# Mutating an antibody Fv against a heavy-metal-associated domain

The target is a heavy-metal-associated domain-containing protein from Actinomycetes.

Target sequence: MTTTSVTVQGMTCGHCVASVTEELSEIAGVRAVDVVLETGAVTITSDAPLDPADVESAVTEAGYALA

Starting Fv, numbered sequentially along each chain: VH: QVQLVQSGAEVKKPGSSVKVSCKASGGDFSKYLYSWVRQAPGQGLEWMGWILPIFGETNYAQKFQGRVIITADESSNTAYMELNSLKSEDTAVYYCAKGPDNGGFDNIIPLRHPFGIWGQGTMVTVSS VL: DIVLTQTPLSLPVSLGDQASISCRSSQSLLRYNGESKLHWYLQKPGQSPKLLIYKASNRASGVPDRFSGSGSGTDFTLKISRVEAEDLGVYFCSQVNHGGITTFGAGTKLELK

Modelled complex:
């Protein structure tokens, strides 16, 4: 298991967090996504190291941006 | 496996209200988005709105804004849809639905997924 | 709102025919990863809708392989290679946006000639 940490800007509501976590969970090999709404900190647990481009694309698809 | 069981058929007069229940079993109730979809006789499917119980958030289709109230009771694992000021055009089968289980992710809420699980439907007839 | 336009609205068939149903979206449903979030439901007479195809081409659990979905972006097709009696009913395409707002096509009724 590998951990990837990023910060997501602009999440201000519960369904905003849900959108980001849902998109990240669809990356192959992702097993858990934890968000601290107050800071935008996102911790992604996966089988193998994630491609940073996939993480950025998933966050962008959800309507947000990486910090 | 999650199941959605809805309350029974109702006959209502114009101008009254109806409240349909949708009891979820087998899962973490508060962490799922529950949607209501209706279908008038011989017609297509019409999305009415959703509730996300964990955050107490709702979103209603513009057509129903001001007439629909969607609530949830976490102690009974039940979502409710109340439609006020009923008209004959509101005669329909009302369904509750949710997205698929995300394979045991504790904090993943299927917001944009298709409706994998549907209730059996509740016929509401509005006639004078 | 995203509008989904299905054609035809009624599709009379004989058992054993190939059937083809179209869904067109007013906006692209294509995601960054090449997937399109267009879904298909089958509603058999007297039943709730059931998920048939998700993400344009993936069969839901228990769906026979005579059902196939294709298309991307704005134009999508559902095909049934050999229609069986259990396939009769109304087919709906659907999409869900980031706000969880769902729209459906008007439906295509697959019925015997």
């Amino acid at each position: 298991m590998t951990t990837t940490s990023v910060t997501v800007q602009g999440m201000t509501c519960g369904h905003c967090v849900a959108s980001v976590t849902e998109e990240l969970s669809e990356i192959a090999g992702v097993r858990a996504v934890d968000v601290v709404l107050e800071t935008g900190a996102v911790t992604i647990t996966s089988d193998a190291p994630l491609d940073p481009a996939d993480v950025e694309s998933a966050v962008t698809e959800a309507g947000y941006a990486l910090a | 496996q999650v199941q959605l069981v809805q309350s029974g058929a109702e006959v209502k007069k114009p101008g009254s209200s109806v409240k349909v229940s949708c009891k979820a079993s087998g899962g973490d109730f508060s962490k799922y988005l529950y949607s209501w979809v209706r279908q008038a006789p011989g017609q297509g499917l019409e999305w009415m709105g959703w509730i996300l119980p964990i955050f107490g958030e709702t979103n209603y289709a513009q057509k129903f804004q001001g007439r629909v109230i969607i609530t949830a009771d976490e102690s009974s694992n039940t979502a409710y849809m109340e439609l006020n000021s009923l008209k004959s055009e509101d005669t329909a089968v009302y369904y509750c639905a949710k997205g698929p289980d995300n394979g045991g992710f504790d904090n993943i809420i299927p917001l944009r997924h298709p409706f994998g699980i549907w209730g059996q439907g509740t016929m509401v007839t509005v006639s004078s | 709102d995203i509008v989904l336009t299905q054609t035809p609205l009624s599709l009379p068939v004989s058992l054993g025919d190939q059937a083809s149903i179209s869904c067109r979206s007013s906006q692209s449903l294509l995601r960054y990863n090449g997937e399109s979030k267009l879904h298909w439901y089958l509603q058999k007479p007297g039943q709730s809708p059931k998920l048939l195809i998700y993400k344009a081409s993936n069969r839901a659990s228990g769906v026979p392989d005579r059902f196939s979905g294709s298309g991307s972006g704005t134009d999508f097709t559902l095909k049934i290679s050999r229609v069986e009696a259990e396939d009769l009913g109304v087919y709906f395409c659907s999409q869900v946006n980031h706000g969880g707002i769902t729209t459906f096509g008007a439906g295509t009724k697959l019925e015997l000639k």

All structures and binding outcomes here are computed predictions, and none has been measured.

1. What happens when VH F55M is combined with VL K37Q? Result: Predicted binding is reduced. In the starting design, VH Phe55 in CDR-H2 rests against target Gly14, and VL Lys37 in CDR-L1 forms a salt bridge with target Glu26. The variant has no reliable pose, so its contacts are unknown. Losing the flat ring or the positive charge could be responsible. The starting design remains the parent sequence.

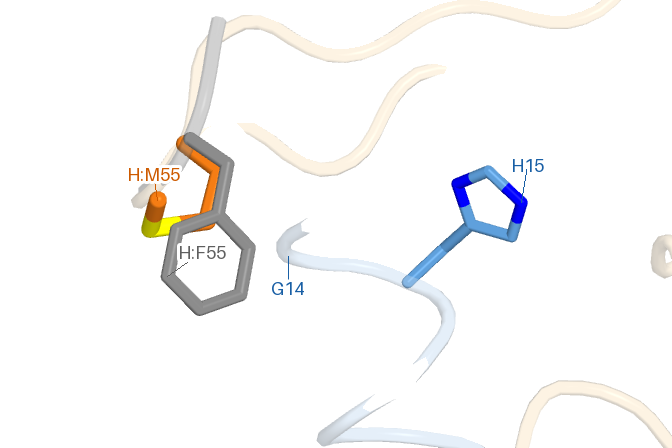
VH F55M near target Gly14 and His15, overlaid on the parent's pose, with the old side chain gray, the new one orange and target residues blue. Each close-up shows one of several predicted models, with close polar atoms joined by dashes; a bond that most other predictions lack is treated as absent in the text.

2. How does the parent sequence respond to VH H113F and VL K37S? Result: These mutations reduce predicted binding, and both are dropped. VH His113 in CDR-H3 hydrogen-bonds to target Glu22, which a phenylalanine side chain cannot do, while serine lacks the charge that pairs VL Lys37 with target Glu26. The complex cannot be modelled with confidence, but both mutations plausibly deprive an acidic helix of polar partners.

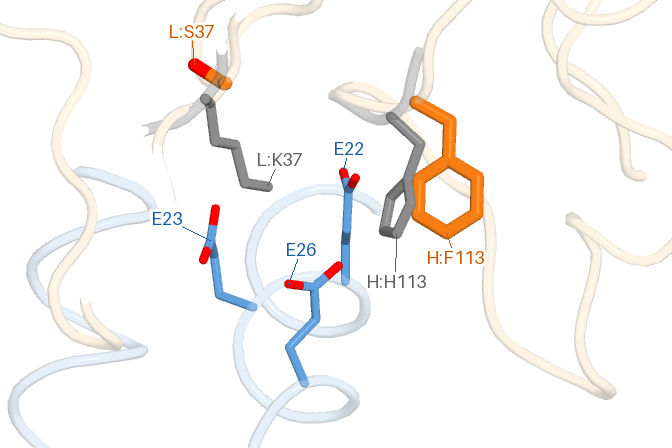
VH H113F and VL K37S with target Glu22, Glu23 and Glu26.

3. What is the effect of VH F55N with VH L111Y? Result: Predicted binding is reduced, so the parent sequence stays. VH Leu111 lies against target His15 and Ser19, and its backbone hydrogen-bonds to target Glu22. Tyrosine may be too bulky there, and asparagine may cover target Gly14 less well than VH Phe55 does. Without a dependable pose, neither explanation can be checked.

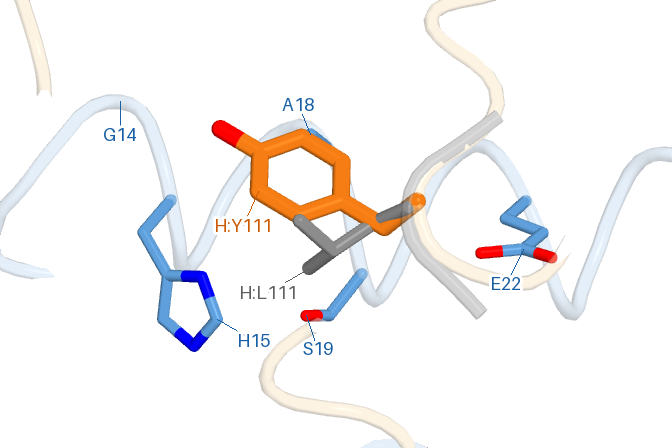
VH L111Y with target His15, Ala18, Ser19 and Glu22.

4. What follows from three CDR-H3 mutations, VH I108F, I109L and H113V? Result: The variant shows reduced predicted binding and is set aside. In the parent, VH Ile108 touches target Thr21, Ser25 and Val33, and VH Ile109 meets target Ala18. Reshaping both may spoil the fit, while valine gives up the side-chain hydrogen bond from VH His113 to target Glu22. The new arrangement is too uncertain to describe.

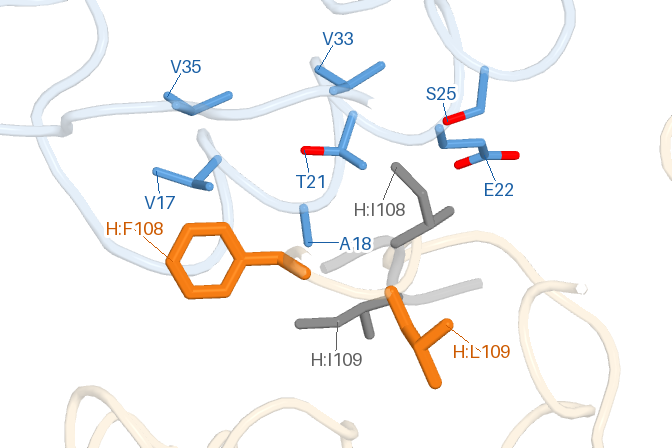
VH I108F and I109L with target Ala18, Thr21, Ser25 and Val33.

5. How do VH F105H, VL R31S and VL G100A fare together? Result: Predicted binding is improved, and this variant becomes the parent sequence. VH Phe105 lies against target Ser25, Val30 and Arg31, whereas histidine makes no consistent contact here. VL Arg31 gives up its salt bridges with target Glu23 and Glu26, and serine only grazes target Glu23 and Glu61. VL position 100 has no lasting contact either way. These changes do not explain the gain, although VL Tyr32 now reaches target Ile27, perhaps because its smaller neighbor lets CDR-L1 settle closer.

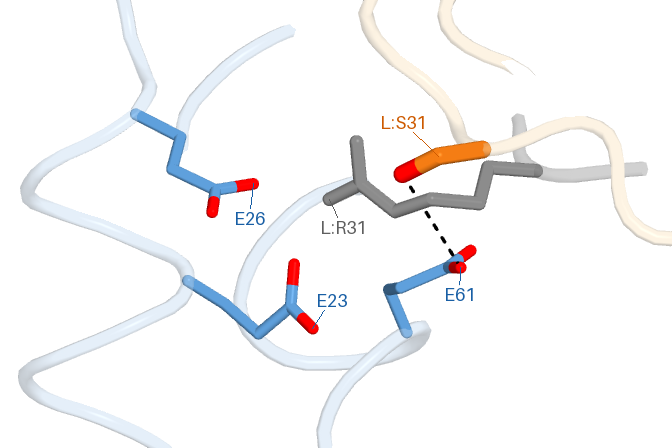
VL R31S with target Glu23, Glu26 and Glu61.

6. What do VH L52Y, F55I and I109W do? Result: Predicted binding is sharply reduced, and none is kept. The original VH residues Leu52, Phe55 and Ile109 meet target His15, Gly14 and Ala18, respectively. Glycine and alanine let a binder come close to the helix backbone, so adding large rings nearby may cause crowding. That is an inference, since no trustworthy pose emerges.

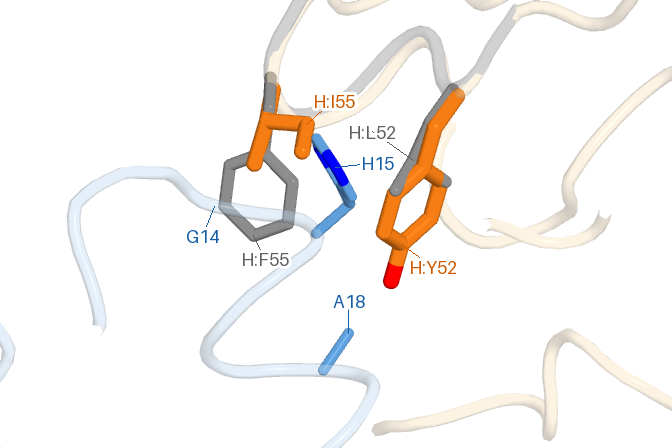
VH F55I and L52Y near target Gly14, His15 and Ala18, overlaid on the parent's pose.

7. What happens with VH I108V and VL Y32F? Result: The pair improves predicted binding and enters the parent sequence. VL Tyr32 hydrogen-bonds to the backbone of target Glu23 and touches Glu23, Ile27, Ser57, Ala58 and Glu61. Phenylalanine loses that bond but keeps the packing, adds target Glu26 and makes a backbone hydrogen bond to target Glu61. The ring may sit better between the helices without its hydroxyl. VH position 108 shifts from target Ser25 to Glu22, and may also contribute.

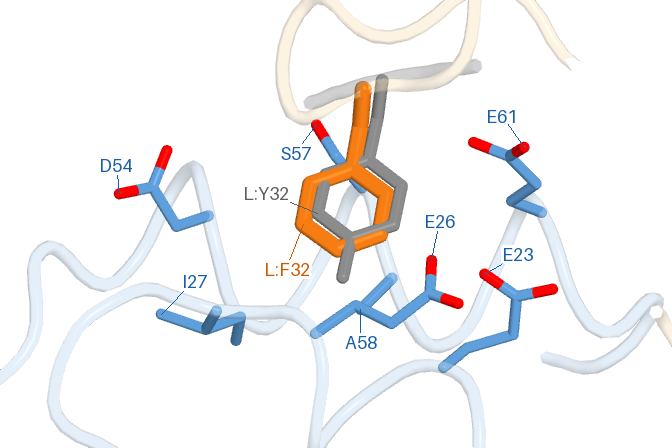
VL Y32F with target Glu23, Glu26, Ile27, Ser57, Ala58 and Glu61.

8. How does VL F32Y behave alongside VL K37R? Result: Predicted binding is reduced, leaving the parent sequence as it is. Tyrosine regains its bond to the backbone of target Glu23, but loses the packing against Glu23 and Glu26 and the backbone bond to Glu61. VL Arg37 pairs with target Glu23 as well as Glu26, so an added salt bridge does not ensure a better prediction.

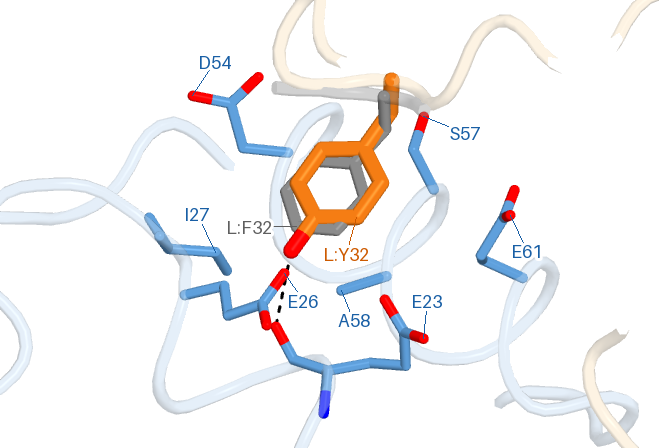
VL F32Y with target Glu23, Glu26, Ile27 and Glu61.

9. What if VH H113Q accompanies VL F32Y and K37R? Result: Again predicted binding is reduced relative to the parent sequence, which stays. Glutamine preserves histidine's hydrogen bond to target Glu22, and VL Arg37 now reaches target Glu23, Glu26 and Glu61. VL Tyr32 loses the same contacts as in variant 8, which points to the shared VL mutations as the likelier cause.

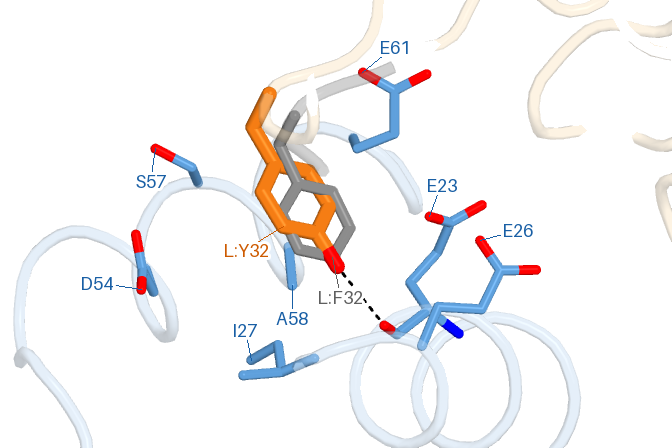
VL F32Y with target Glu23, Glu26, Ala58 and Glu61.

10. What is the outcome of VH E57P, L111P and R112Y? Result: Greatly reduced predicted binding rules this variant out, and its pose is unresolved. In the parent, VH Glu57 hydrogen-bonds to target His15 and the backbone of Gly14 and His15. VH Leu111 and Arg112 bond to target Glu22 through their backbones, and Arg112 forms salt bridges with target Glu23 and Glu61. Proline has no backbone NH to donate and tyrosine has no positive charge, so much of this network is probably lost.

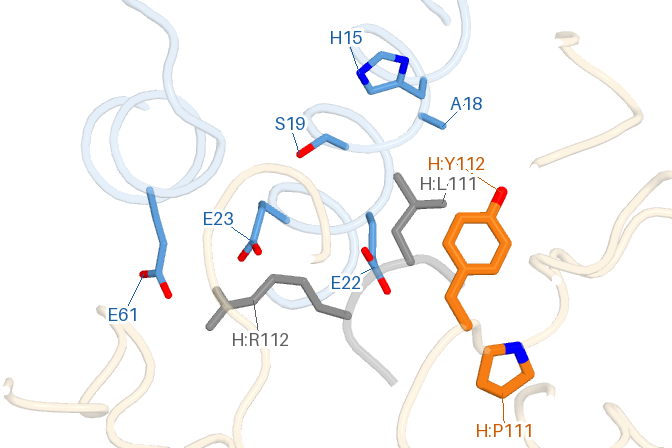
VH R112Y and L111P near target Ser19, Glu22, Glu23 and Glu61, overlaid on the parent's pose.

11. How do VH H105G, VH H113R and VL F32N affect the design? Result: They reduce predicted binding and are discarded. In the current parent, VH His105 touches target Arg31 and bonds to its backbone, which glycine does not. VH Arg113 turns the hydrogen bond with target Glu22 into a salt bridge. VL Asn32 hydrogen-bonds to target Ser57 and Glu61 but no longer covers Glu23, Glu26, Ile27 or Ala58, and VL Ser31 loses a bond to target Glu61. The missing ring may outweigh the new charge pair.

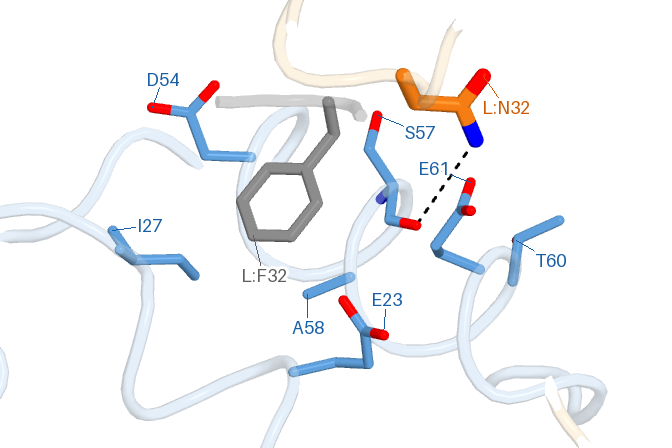
VL F32N with target Ile27, Ser57, Ala58 and Glu61.

12. What comes of pairing VH H113Q with VL G99L? Result: Predicted binding is improved, making this the new parent sequence. VH Gln113 keeps the hydrogen bond to target Glu22, and VL position 99 in CDR-L3 has no persistent target contact as glycine or leucine. Elsewhere, VL Lys37 gains a salt bridge with target Glu23, while VL Phe32 loses touch with that residue. Leucine might restrain its loop, but the contacts do not identify which mutation helps.

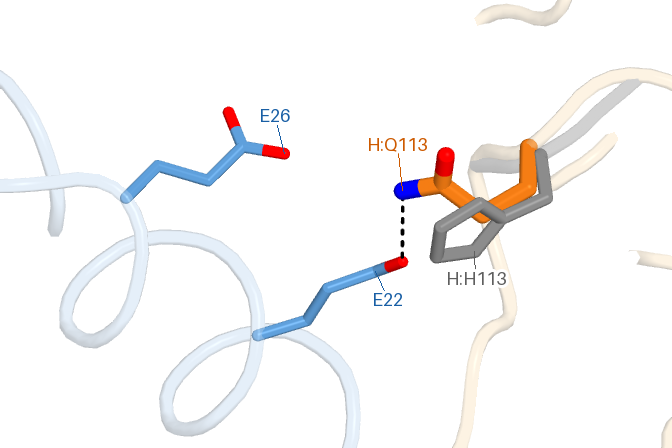
VH H113Q with target Glu22 and Glu26.

13. What results from VH T58S with VL F32Y and K37R? Result: Predicted binding is strongly reduced, and the parent sequence is retained. VH position 58 makes no regular contact before or after. VL Arg37 keeps target Glu23 but trades Glu26 for Glu61. VL Tyr32 also leaves target Glu26, and both it and VL Ser31 lose hydrogen bonds to target Glu61. This rearrangement may cost more than is gained by separating VL Glu35 from the like charge of target Glu26.

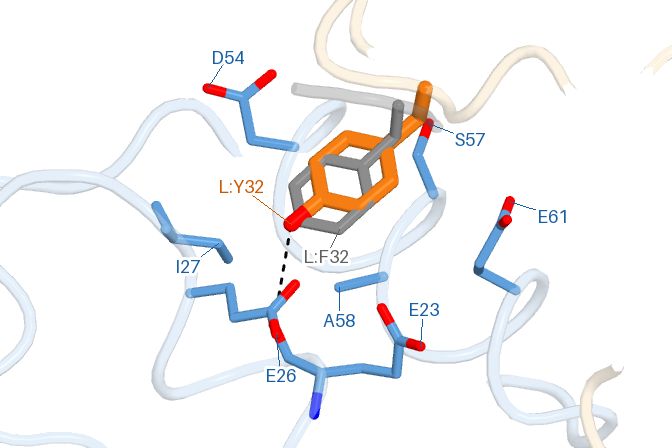
VL F32Y with target Glu23, Glu26, Ser57 and Glu61.

14. How does VL F32Y fare with VH D101P? Result: With predicted binding reduced, neither mutation is kept. VL Tyr32 bonds to the backbone of target Glu23 and retains the bond to Glu61, yet again loses contact with Glu26. Neither aspartate nor proline at VH position 101 consistently touches the target, though proline could alter the shape of CDR-H3.

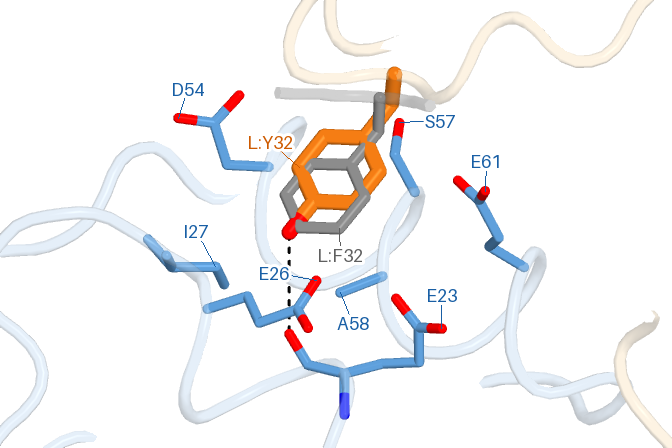
VL F32Y with target Glu23, Glu26, Ile27 and Ala58.

15. What happens when VH K31R joins VL F32Y? Result: Predicted binding is reduced, so the parent sequence stands. VH position 31 in CDR-H1 has no stable contact with either side chain. Of phenylalanine's partners, VL Tyr32 keeps only target Ser57 and Ala58, and VL Lys37 loses its salt bridge with target Glu26. Because the VH mutation is conservative, the tyrosine is the likelier cause.

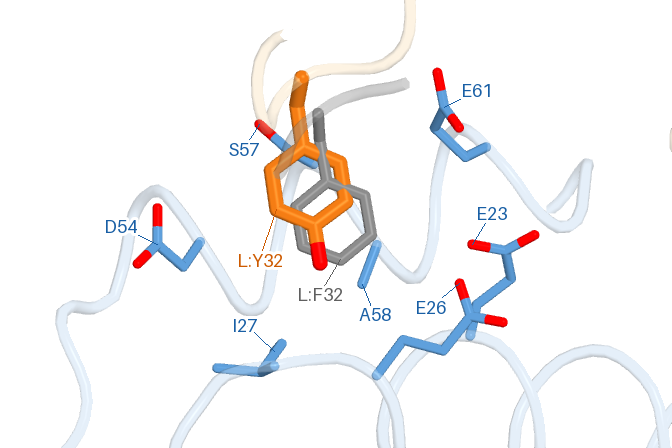
VL F32Y with target Glu26, Ser57, Ala58 and Glu61.

The best design is variant 12, carrying VH F105H, I108V and H113Q with VL R31S, Y32F, G99L and G100A. Its predicted binding is greatly improved over the start, and its modelled interface is moderately confident.

Final sequence: VH: QVQLVQSGAEVKKPGSSVKVSCKASGGDFSKYLYSWVRQAPGQGLEWMGWILPIFGETNYAQKFQGRVIITADESSNTAYMELNSLKSEDTAVYYCAKGPDNGGHDNVIPLRQPFGIWGQGTMVTVSS VL: DIVLTQTPLSLPVSLGDQASISCRSSQSLLSFNGESKLHWYLQKPGQSPKLLIYKASNRASGVPDRFSGSGSGTDFTLKISRVEAEDLGVYFCSQVNHLAITTFGAGTKLELK

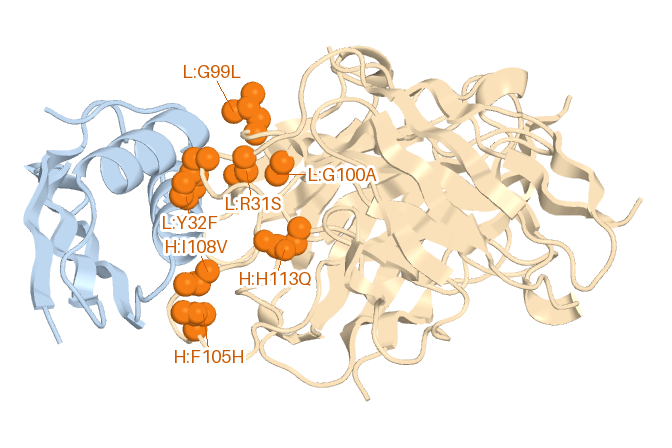
The final complex, with the target pale blue, the binder pale orange and side chains that differ from the start as orange spheres.

For this target, the predictions favor positive and hydrogen-bonding partners for the acidic helices. VH Arg112 pairs with target Glu23 and Glu61, VL Lys37 with Glu23 and Glu26, and VL Lys55 with Glu26. VH Gln113 and the neighboring backbone bond to target Glu22, and the small VL Ser31 bonds to target Glu61.

They also favor phenylalanine at VL position 32, against target Glu26, Ile27, Ser57, Ala58 and Glu61. Around target Gly14, His15 and Ala18, they favor keeping the nonpolar VH Trp50, Leu52, Phe55, Ile109 and Leu111, with VH Glu57 supplying hydrogen bonds. A compact valine at VH position 108 sits against target Glu22.

The predictions disfavor variants with tyrosine or asparagine at VL position 32, any tested replacement of VL Lys37 or VH Phe55, nonpolar residues at VH position 113, large rings at VH positions 52, 108, 109 or 111, and proline at VH positions 57 or 111. Every variant combines mutations, so these preferences are inferred from patterns and no single substitution is isolated.